Interviewer: The target is the serine/threonine-protein kinase RsbW from Eubacteriales.

Target sequence: MSEVIKMQFPAKREYIKAIRLAVSGIACNIDYNIDEIEDLKACVAEACILFLCRQASDGLEITLGCDDAIRVSVRGTGNMKMCEECTDCTGFSEEISRLMIESLSDDADFHEENGVLQEVTFSKKPMVQ

Starting binder: MSFPEDYIEEMLKIIKEMMKELEELANEILSVKKELKKSGGKDSELESLLKFLKAELRALFKEFFRLIREYREANYDDDDDDDDDDDFDFFF

Predicted structure:
């Protein structure tokens, strides 16, 4: 039976640590190695940042679908504003941040509507050890 | 063991150099993806190159995040992302 965990946070940098730790704690219940958990943590943090800077949202909704692997969804919630002053929040362009998520996960999807990012999803399968 | 200030400055310099390498490699990947799209996904040499470059990018990102963690632990405050702004506030 797969389980779903939903978390709602204000869209603020100060909550990204808590989000990373929540993902880490939940991933420990699955047969991931440490390297895979670090990848998941990096991916969820970067996905959240995409909704804090250039596409500043009021809130973040993180959904974890859990069975023998974790699928993560990050959505901006509330009002969303495109903000050019925030383009250097990470030091990477948005295109590079998307590549990072794609490179550290097994499958990633960036859902856009009218050129505006709405949702980032990614998953990682634990390797046979 | 104490970490002298010049050691921390050297770590920061290395991290910034890695960011430039990441950007260059990412831009190369984006370029190859654009070329592959023009070919309709039918160029096996470009597919192989893209796979190779993605593996290189993955390895470089993993080293980058390992170094970011080491930098934060070597910092005098030692708490995760709690105060001093630096070039990497946005990651953590």
């Amino acid at each position: 039976m797969s389980e779903v965990i939903k978390m709602q946070f204000p869209a603020k940098r100060e909550y990204i640590k808590a989000i990373r730790l929540a993902v880490s704690g939940i991933a420990c219940n699955i047969d991931y190695n440490i390297d895979e958990i670090e990848d998941l943590k990096a991916c969820v943090a970067e996905a959240c940042i995409l909704f804090l800077c250039r596409q500043a949202s009021d809130g973040l909704e993180i959904t974890l679908g859990c069975d023998d692997a974790i699928r993560v969804s990050v959505r901006g919630t509330g009002n969303m504003k495109m903000c050019e002053e925030c383009t250097d929040c990470t030091g990477f362009s948005e295109e590079i941040s998307r590549l990072m998520i794609e490179s550290l996960s097994d499958d990633a999807d960036f859902h856009e509507e009218n050129g505006v990012l709405q949702e980032v999803t990614f998953s990682k399968k634990p390797m046979v050890q | 063991m104490s970490f002298p200030e010049d050691y921390i400055e050297e770590m920061l310099k290395i991290i910034k150099e890695m960011m430039k390498e990441l950007e260059e490699l990412a831009n190369e990947i984006l370029s190859v993806k654009k070329e592959l799209k023009k070919s309709g996904g039918k160029d096996s040499e470009l597919e192989s190159l893209l796979k190779f470059l993605k593996a290189e990018l993955r390895a470089l990102f993993k080293e980058f995040f390992r170094l970011i963690r080491e930098y934060r632990e070597a910092n005098y405050d030692d708490d995760d992302d709690d105060d001093d702004d630096d070039d990497f506030d946005f990651f953590f």

Designer: All structures and effects on binding here are a prediction model's estimates, presumably reasonable but not measured.

Interviewer: What does L57F do, in the binder's second helix?

Designer: It is predicted to destabilize the complex severely. The leucine only grazes target L99, whereas the ring presses against target M100 and S103. The binder moves, and its R58, F65 and R69 lose contacts, including R69's salt bridge to target E38. The ring is probably too bulky here.

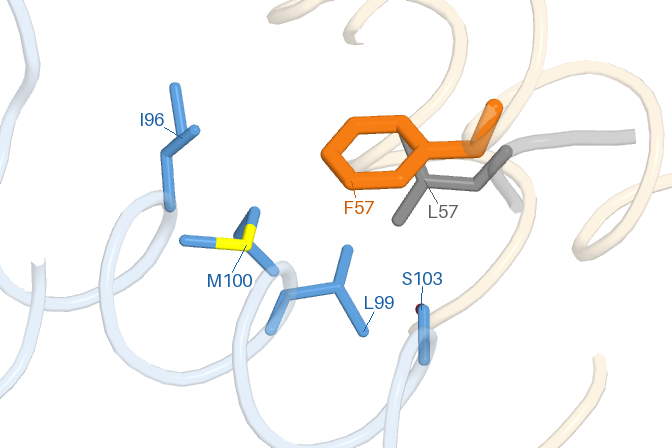
L57F near target I96, L99, M100 and S103, with the old side chain gray, the new one orange and target residues blue. In every panel, a dashed line is a polar contact in that particular model; a bond that most other predictions lack is treated as absent in the text.

Interviewer: And F90P, in the binder's tail?

Designer: That is predicted to be neutral. The phenylalanine lies against target R13, C89 and T90, while proline finds no lasting partner and the binder moves somewhat. Those ring contacts appear dispensable.

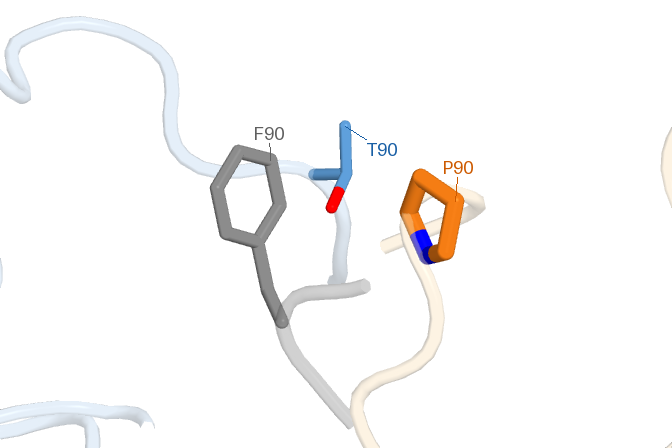
F90P with target T90, the old binder overlaid on the new pose.

Interviewer: How does L22F+L30F fare, in the first helix?

Designer: It ranks worse than the running best, still the starting design. Binder position 22 keeps its contact with target F92, and position 30 adds target E95 to L99. The contacts don't explain the loss, and neither mutation can be blamed individually.

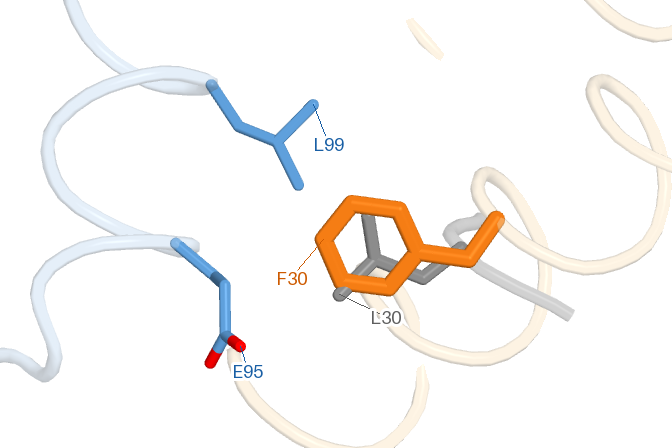
L30F beside target E95 and L99.

Interviewer: What about L30R+D84K?

Designer: The mutant ranks about level. Binder position 30 trades its nonpolar contact with target L99 for a salt bridge to target E102, in a different binding arrangement. Tail position 84 has no persistent contact either way. The new charge pair may merely offset what is lost.

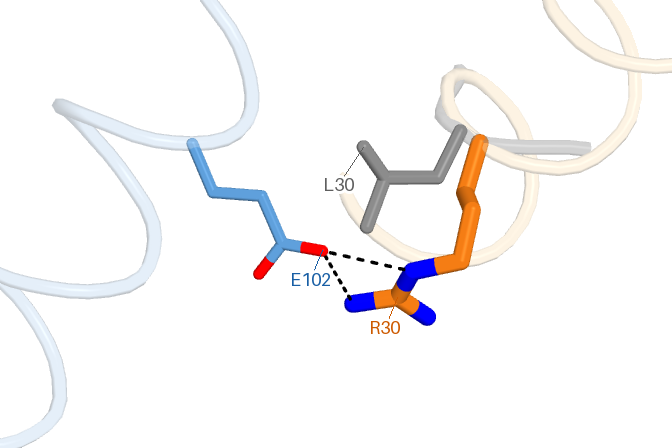
L30R with target E102, the old binder overlaid on the new pose.

Interviewer: Does Y7E, early in the first helix, matter?

Designer: No appreciable change is predicted. Neither tyrosine nor glutamate engages the target, and a new contact between binder D87 and target T90 brings no evident benefit.

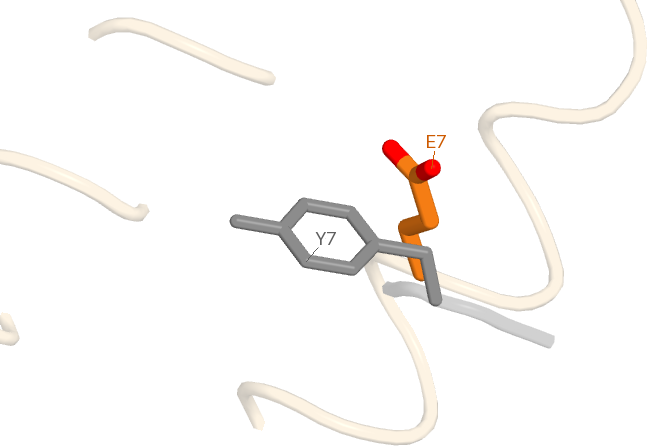
Y7E, with no target residue near enough to draw.

Interviewer: What happens with A26G+K62E, one mutation in each helix?

Designer: It's a predicted loss. Binder A26 rests against target I96, but glycine only brushes target L99 and S103 in a changed pose. Binder K62's salt bridges to target D35 and D39 disappear. Glutamate would be repelled by those acids and glycine tends to weaken helices, so either could be responsible.

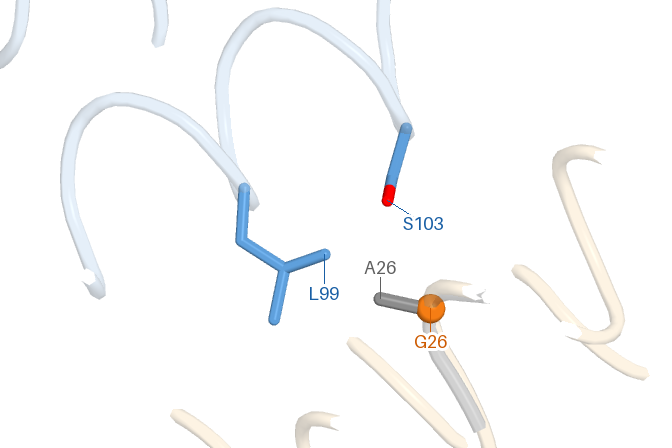
A26G near target L99 and S103, the old binder overlaid on the new pose.

Interviewer: And D80E, in the binder's acidic stretch?

Designer: It is predicted to be neutral. Neither acid holds on to the target. Binder R58 loses its salt bridge to target D39, apparently at little cost.

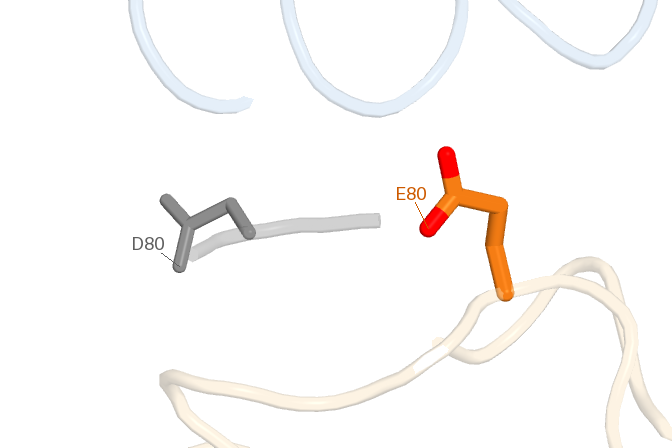
D80E, the old binder overlaid on the new pose, with no target residue in drawing range.

Interviewer: How does L57K compare?

Designer: It ranks far worse, and the model cannot place the binder reliably. Lysine would put a charge beside the nonpolar target L99. Taken with L57F, this suggests that the position needs a hydrophobic side chain of moderate size, however light the leucine's contact looks.

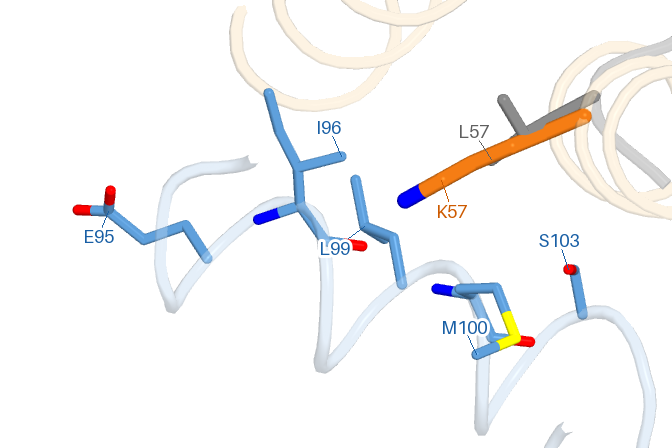
L57K superimposed on the earlier pose, with target E95, I96, L99, M100 and S103.

Interviewer: What comes of L30Y+K62P?

Designer: A large predicted loss, with no dependable model of the complex to inspect. Tyrosine enlarges the binder residue facing target L99. Proline cannot form the lysine's salt bridges to target D35 and D39, and probably disrupts the second helix. Their separate effects are unknown.

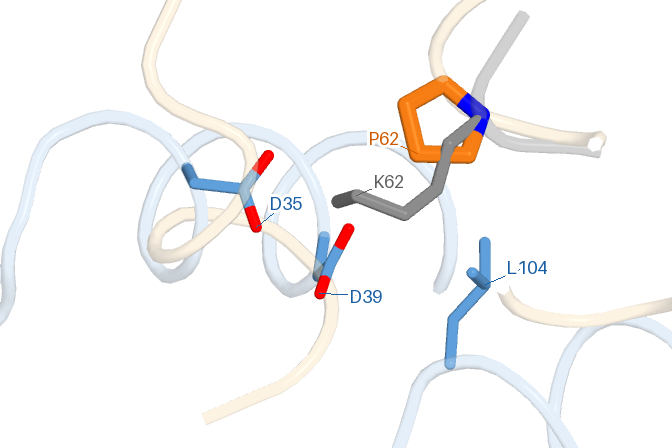
K62P superimposed on the earlier pose, with target D35, D39 and L104.

Interviewer: What about F90P+F92V, both in the binder's tail?

Designer: Together they rank about the same as the running best. Proline again gives up the ring's contacts, while binder position 92 goes from skimming target R20 to leaning on target R13. The binder moves a little, and its L57 settles against target L99, but binder R58 loses target D39. Neither replaced ring seems essential.

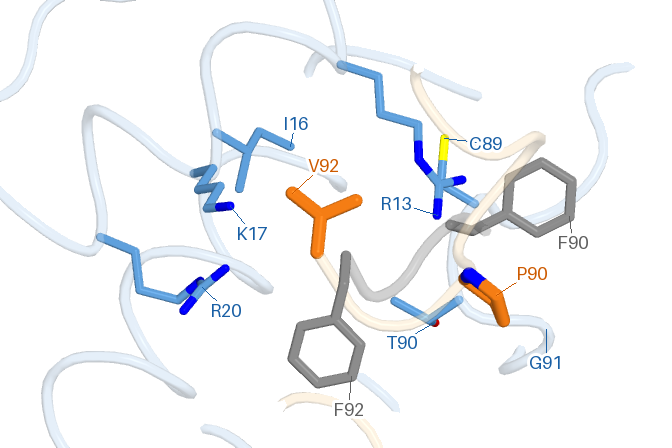
F90P+F92V with target R13, I16, K17, R20, C89, T90 and G91.

Interviewer: Does removing a charge with D80N do anything?

Designer: The predicted effect is neutral. Asparagine, like aspartate and glutamate, makes no sustained contact, so this binder position seems to matter little to the interface.

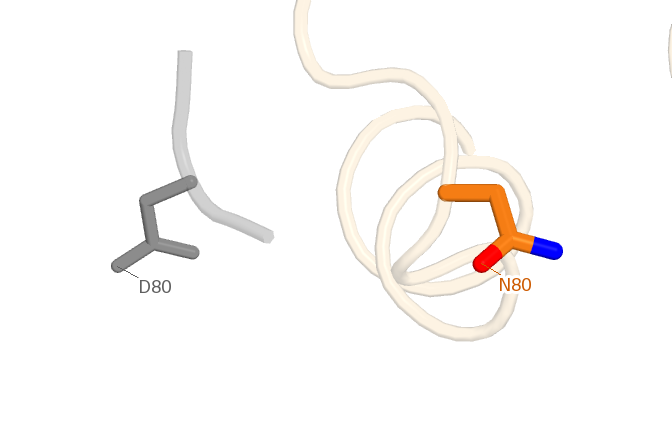
D80N, the old binder overlaid on the new pose, with no target residue nearby to draw.

Interviewer: And A26W+I29F, in the first helix?

Designer: That pair is predicted to be strongly deleterious, leaving the binder's placement uncertain. Binder A26 and I29 sit against target I96 and L99, respectively. Two large rings may not fit where the helices meet, though either alone might be the problem.

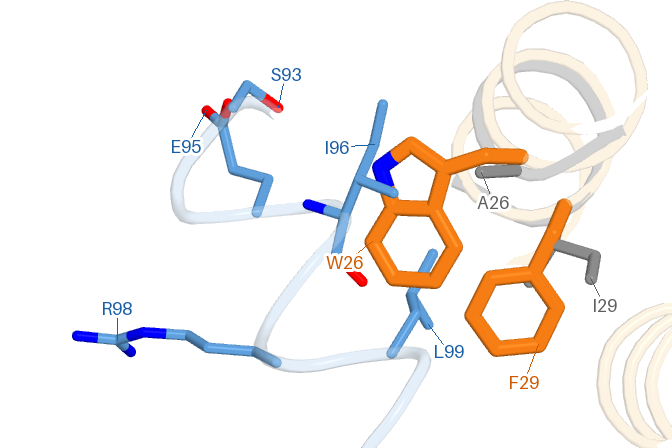
A26W+I29F superimposed on the earlier pose, with target S93, E95, I96, R98 and L99.

Interviewer: How does F61V+F90P do, changing the second helix and the tail?

Designer: It is predicted to stabilize the complex and becomes the running best. At binder position 61, valine keeps target M100 and L104 but lets go of target F92. Binder L57 now nestles against target L99, and binder F64 reaches target M100. The proline only just meets target T90, and binder F91 loses target F92. Since F90P alone is neutral, F61V probably drives the gain, perhaps by letting the helix seat more closely, although the two may cooperate.

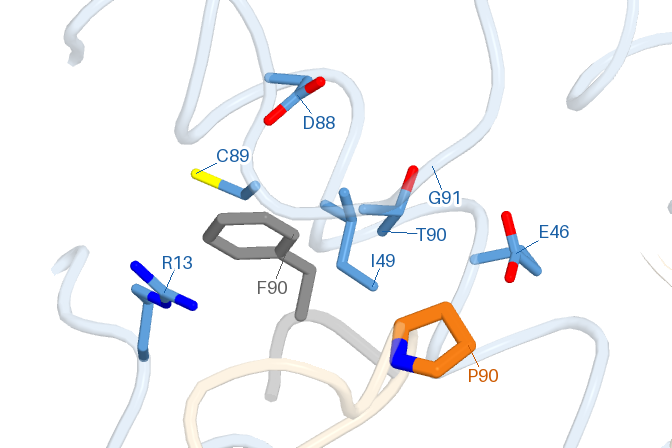
F90P with target R13, E46, I49, D88, C89, T90 and G91.

Interviewer: With both mutations carried forward, what does R72L do in the second helix?

Designer: It ranks worse. Binder R72 lies near target R20, so removing that like charge might be expected to help. Yet leucine finds no partner, and binder M19 loses touch with target G91. The contacts offer no clear explanation.

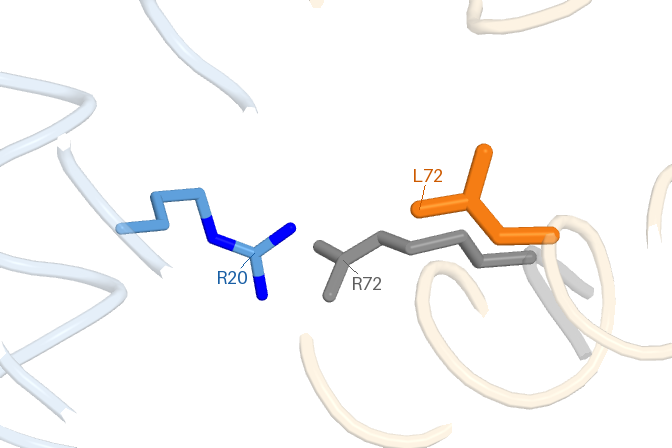
R72L with target R20.

Interviewer: And R58G, in the same helix?

Designer: It is predicted to destabilize the complex. In the running best, binder R58 lies along target S103 and hydrogen-bonds to its backbone, despite the positive target K124 nearby. Glycine keeps only a faint touch there. Binder K62 also loses target D35 and ends up near target K124. The lost bonds and a more flexible helix could both contribute.

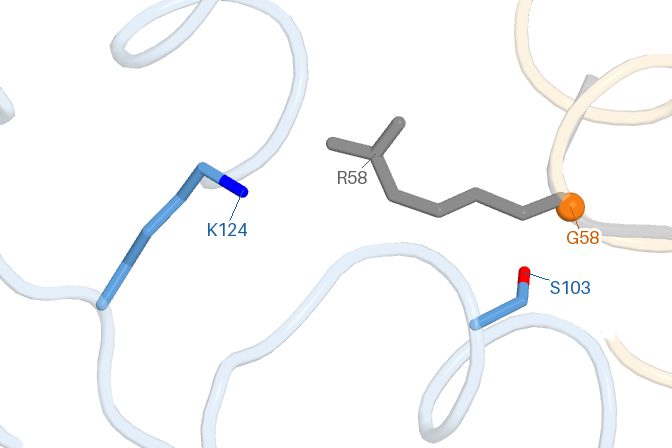
R58G with target S103 and K124.

Interviewer: What about K33M, in the first helix?

Designer: Neither gain nor loss is predicted. The lysine scarcely reaches target L99, and methionine makes no lasting contact. This position is probably too peripheral for a nonpolar replacement to help.

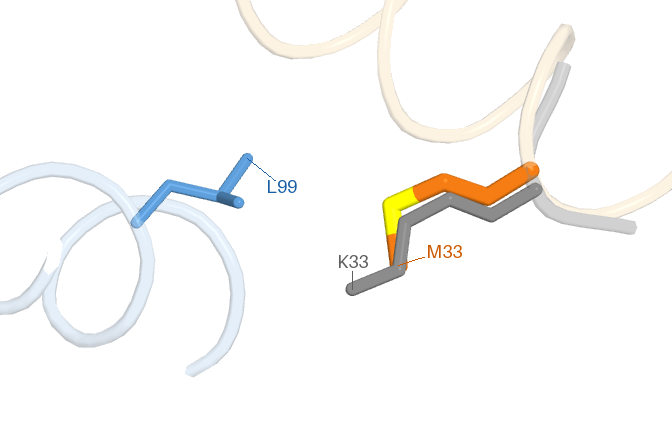
K33M with target L99.

Interviewer: What does F91Y do in the tail?

Designer: It is predicted to be beneficial and becomes the running best. Binder F91 has a backbone hydrogen bond to target R20. Tyrosine instead hydrogen-bonds to target E46 and fits against target E46, I49, T90 and F92. Binder P90 also gains target I49, though binder M19 loses target G91. A ring tipped with a hydroxyl plausibly suits this nonpolar patch with an acid at its edge, anchoring the tail.

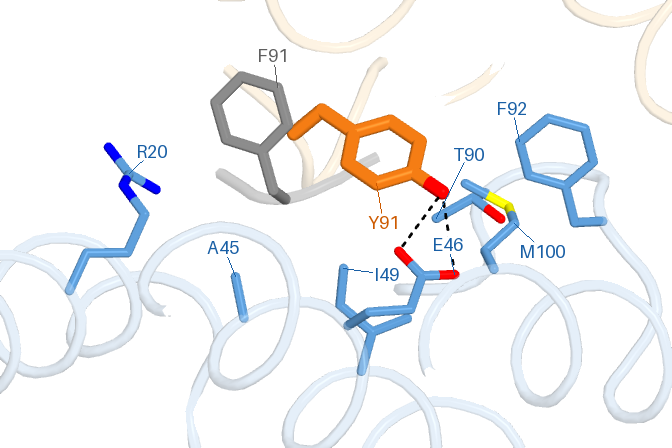
F91Y with target R20, A45, E46, I49, T90, F92 and M100.

Interviewer: Keeping that tyrosine, how does E23K+K62W fare?

Designer: It ranks much worse. Binder position 23 leaves target I96 for target L99 and a salt bridge with target E95. Tryptophan loses binder K62's salt bridges to target D35 and D39 and its contact with target L104, and the binder docks differently. The new charge pair seemingly cannot compensate, but the two mutations' effects can't be separated.

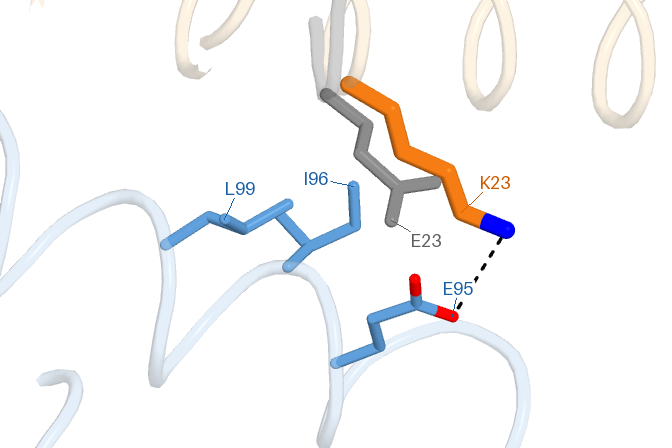
E23K with target E95, I96 and L99, the old binder overlaid on the new pose.

Interviewer: Which design is best overall?

Designer: F61V+F90P+F91Y, which ranks far better than the start and has a confidently predicted interface.

Its sequence is: MSFPEDYIEEMLKIIKEMMKELEELANEILSVKKELKKSGGKDSELESLLKFLKAELRALVKEFFRLIREYREANYDDDDDDDDDDDFDPYF

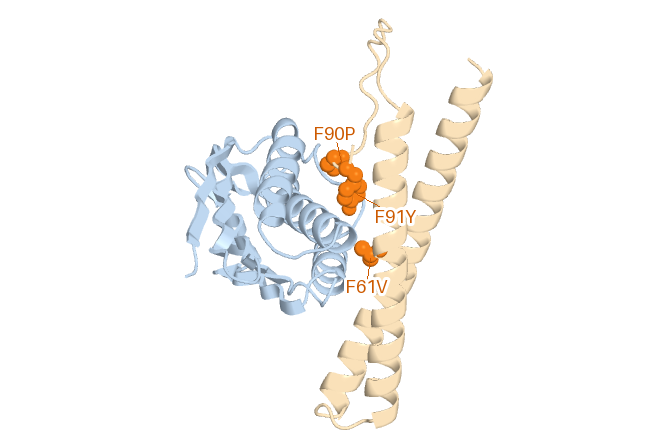
The whole final complex, with the target pale blue, the binder pale orange and side chains that differ from the start as orange spheres.

Interviewer: So what does this target want from a binder?

Designer: The predictions favor a close, mostly hydrophobic fit over target F92, I96, L99, M100 and L104. The binder's first helix supplies M19 and L22 against target F92, E23 and A26 against target I96, and I29 and L30 against target L99. In its second helix, leucine is preferred at 57 and apparently valine at 61, while F64 and F65 both cover target M100.

Around that core, the predictions favor positive binder residues: K62 for target D35 and D39, R69 for target E38, and R58 for the backbone of target S103. Every mutant replacing K62 ranks worse, though each carries a second mutation. Binder R72 is also worth keeping, for unclear reasons. In the tail, tyrosine at 91 is favored for pairing with target E46 while covering target I49 and F92.

The changes to avoid are a ring or a positive charge at binder position 57 and, less certainly, paired aromatic replacements in the first helix, or glycine and proline within the contacting helices. An extra contact or salt bridge does not by itself predict a gain, especially when the binder has to move to make it.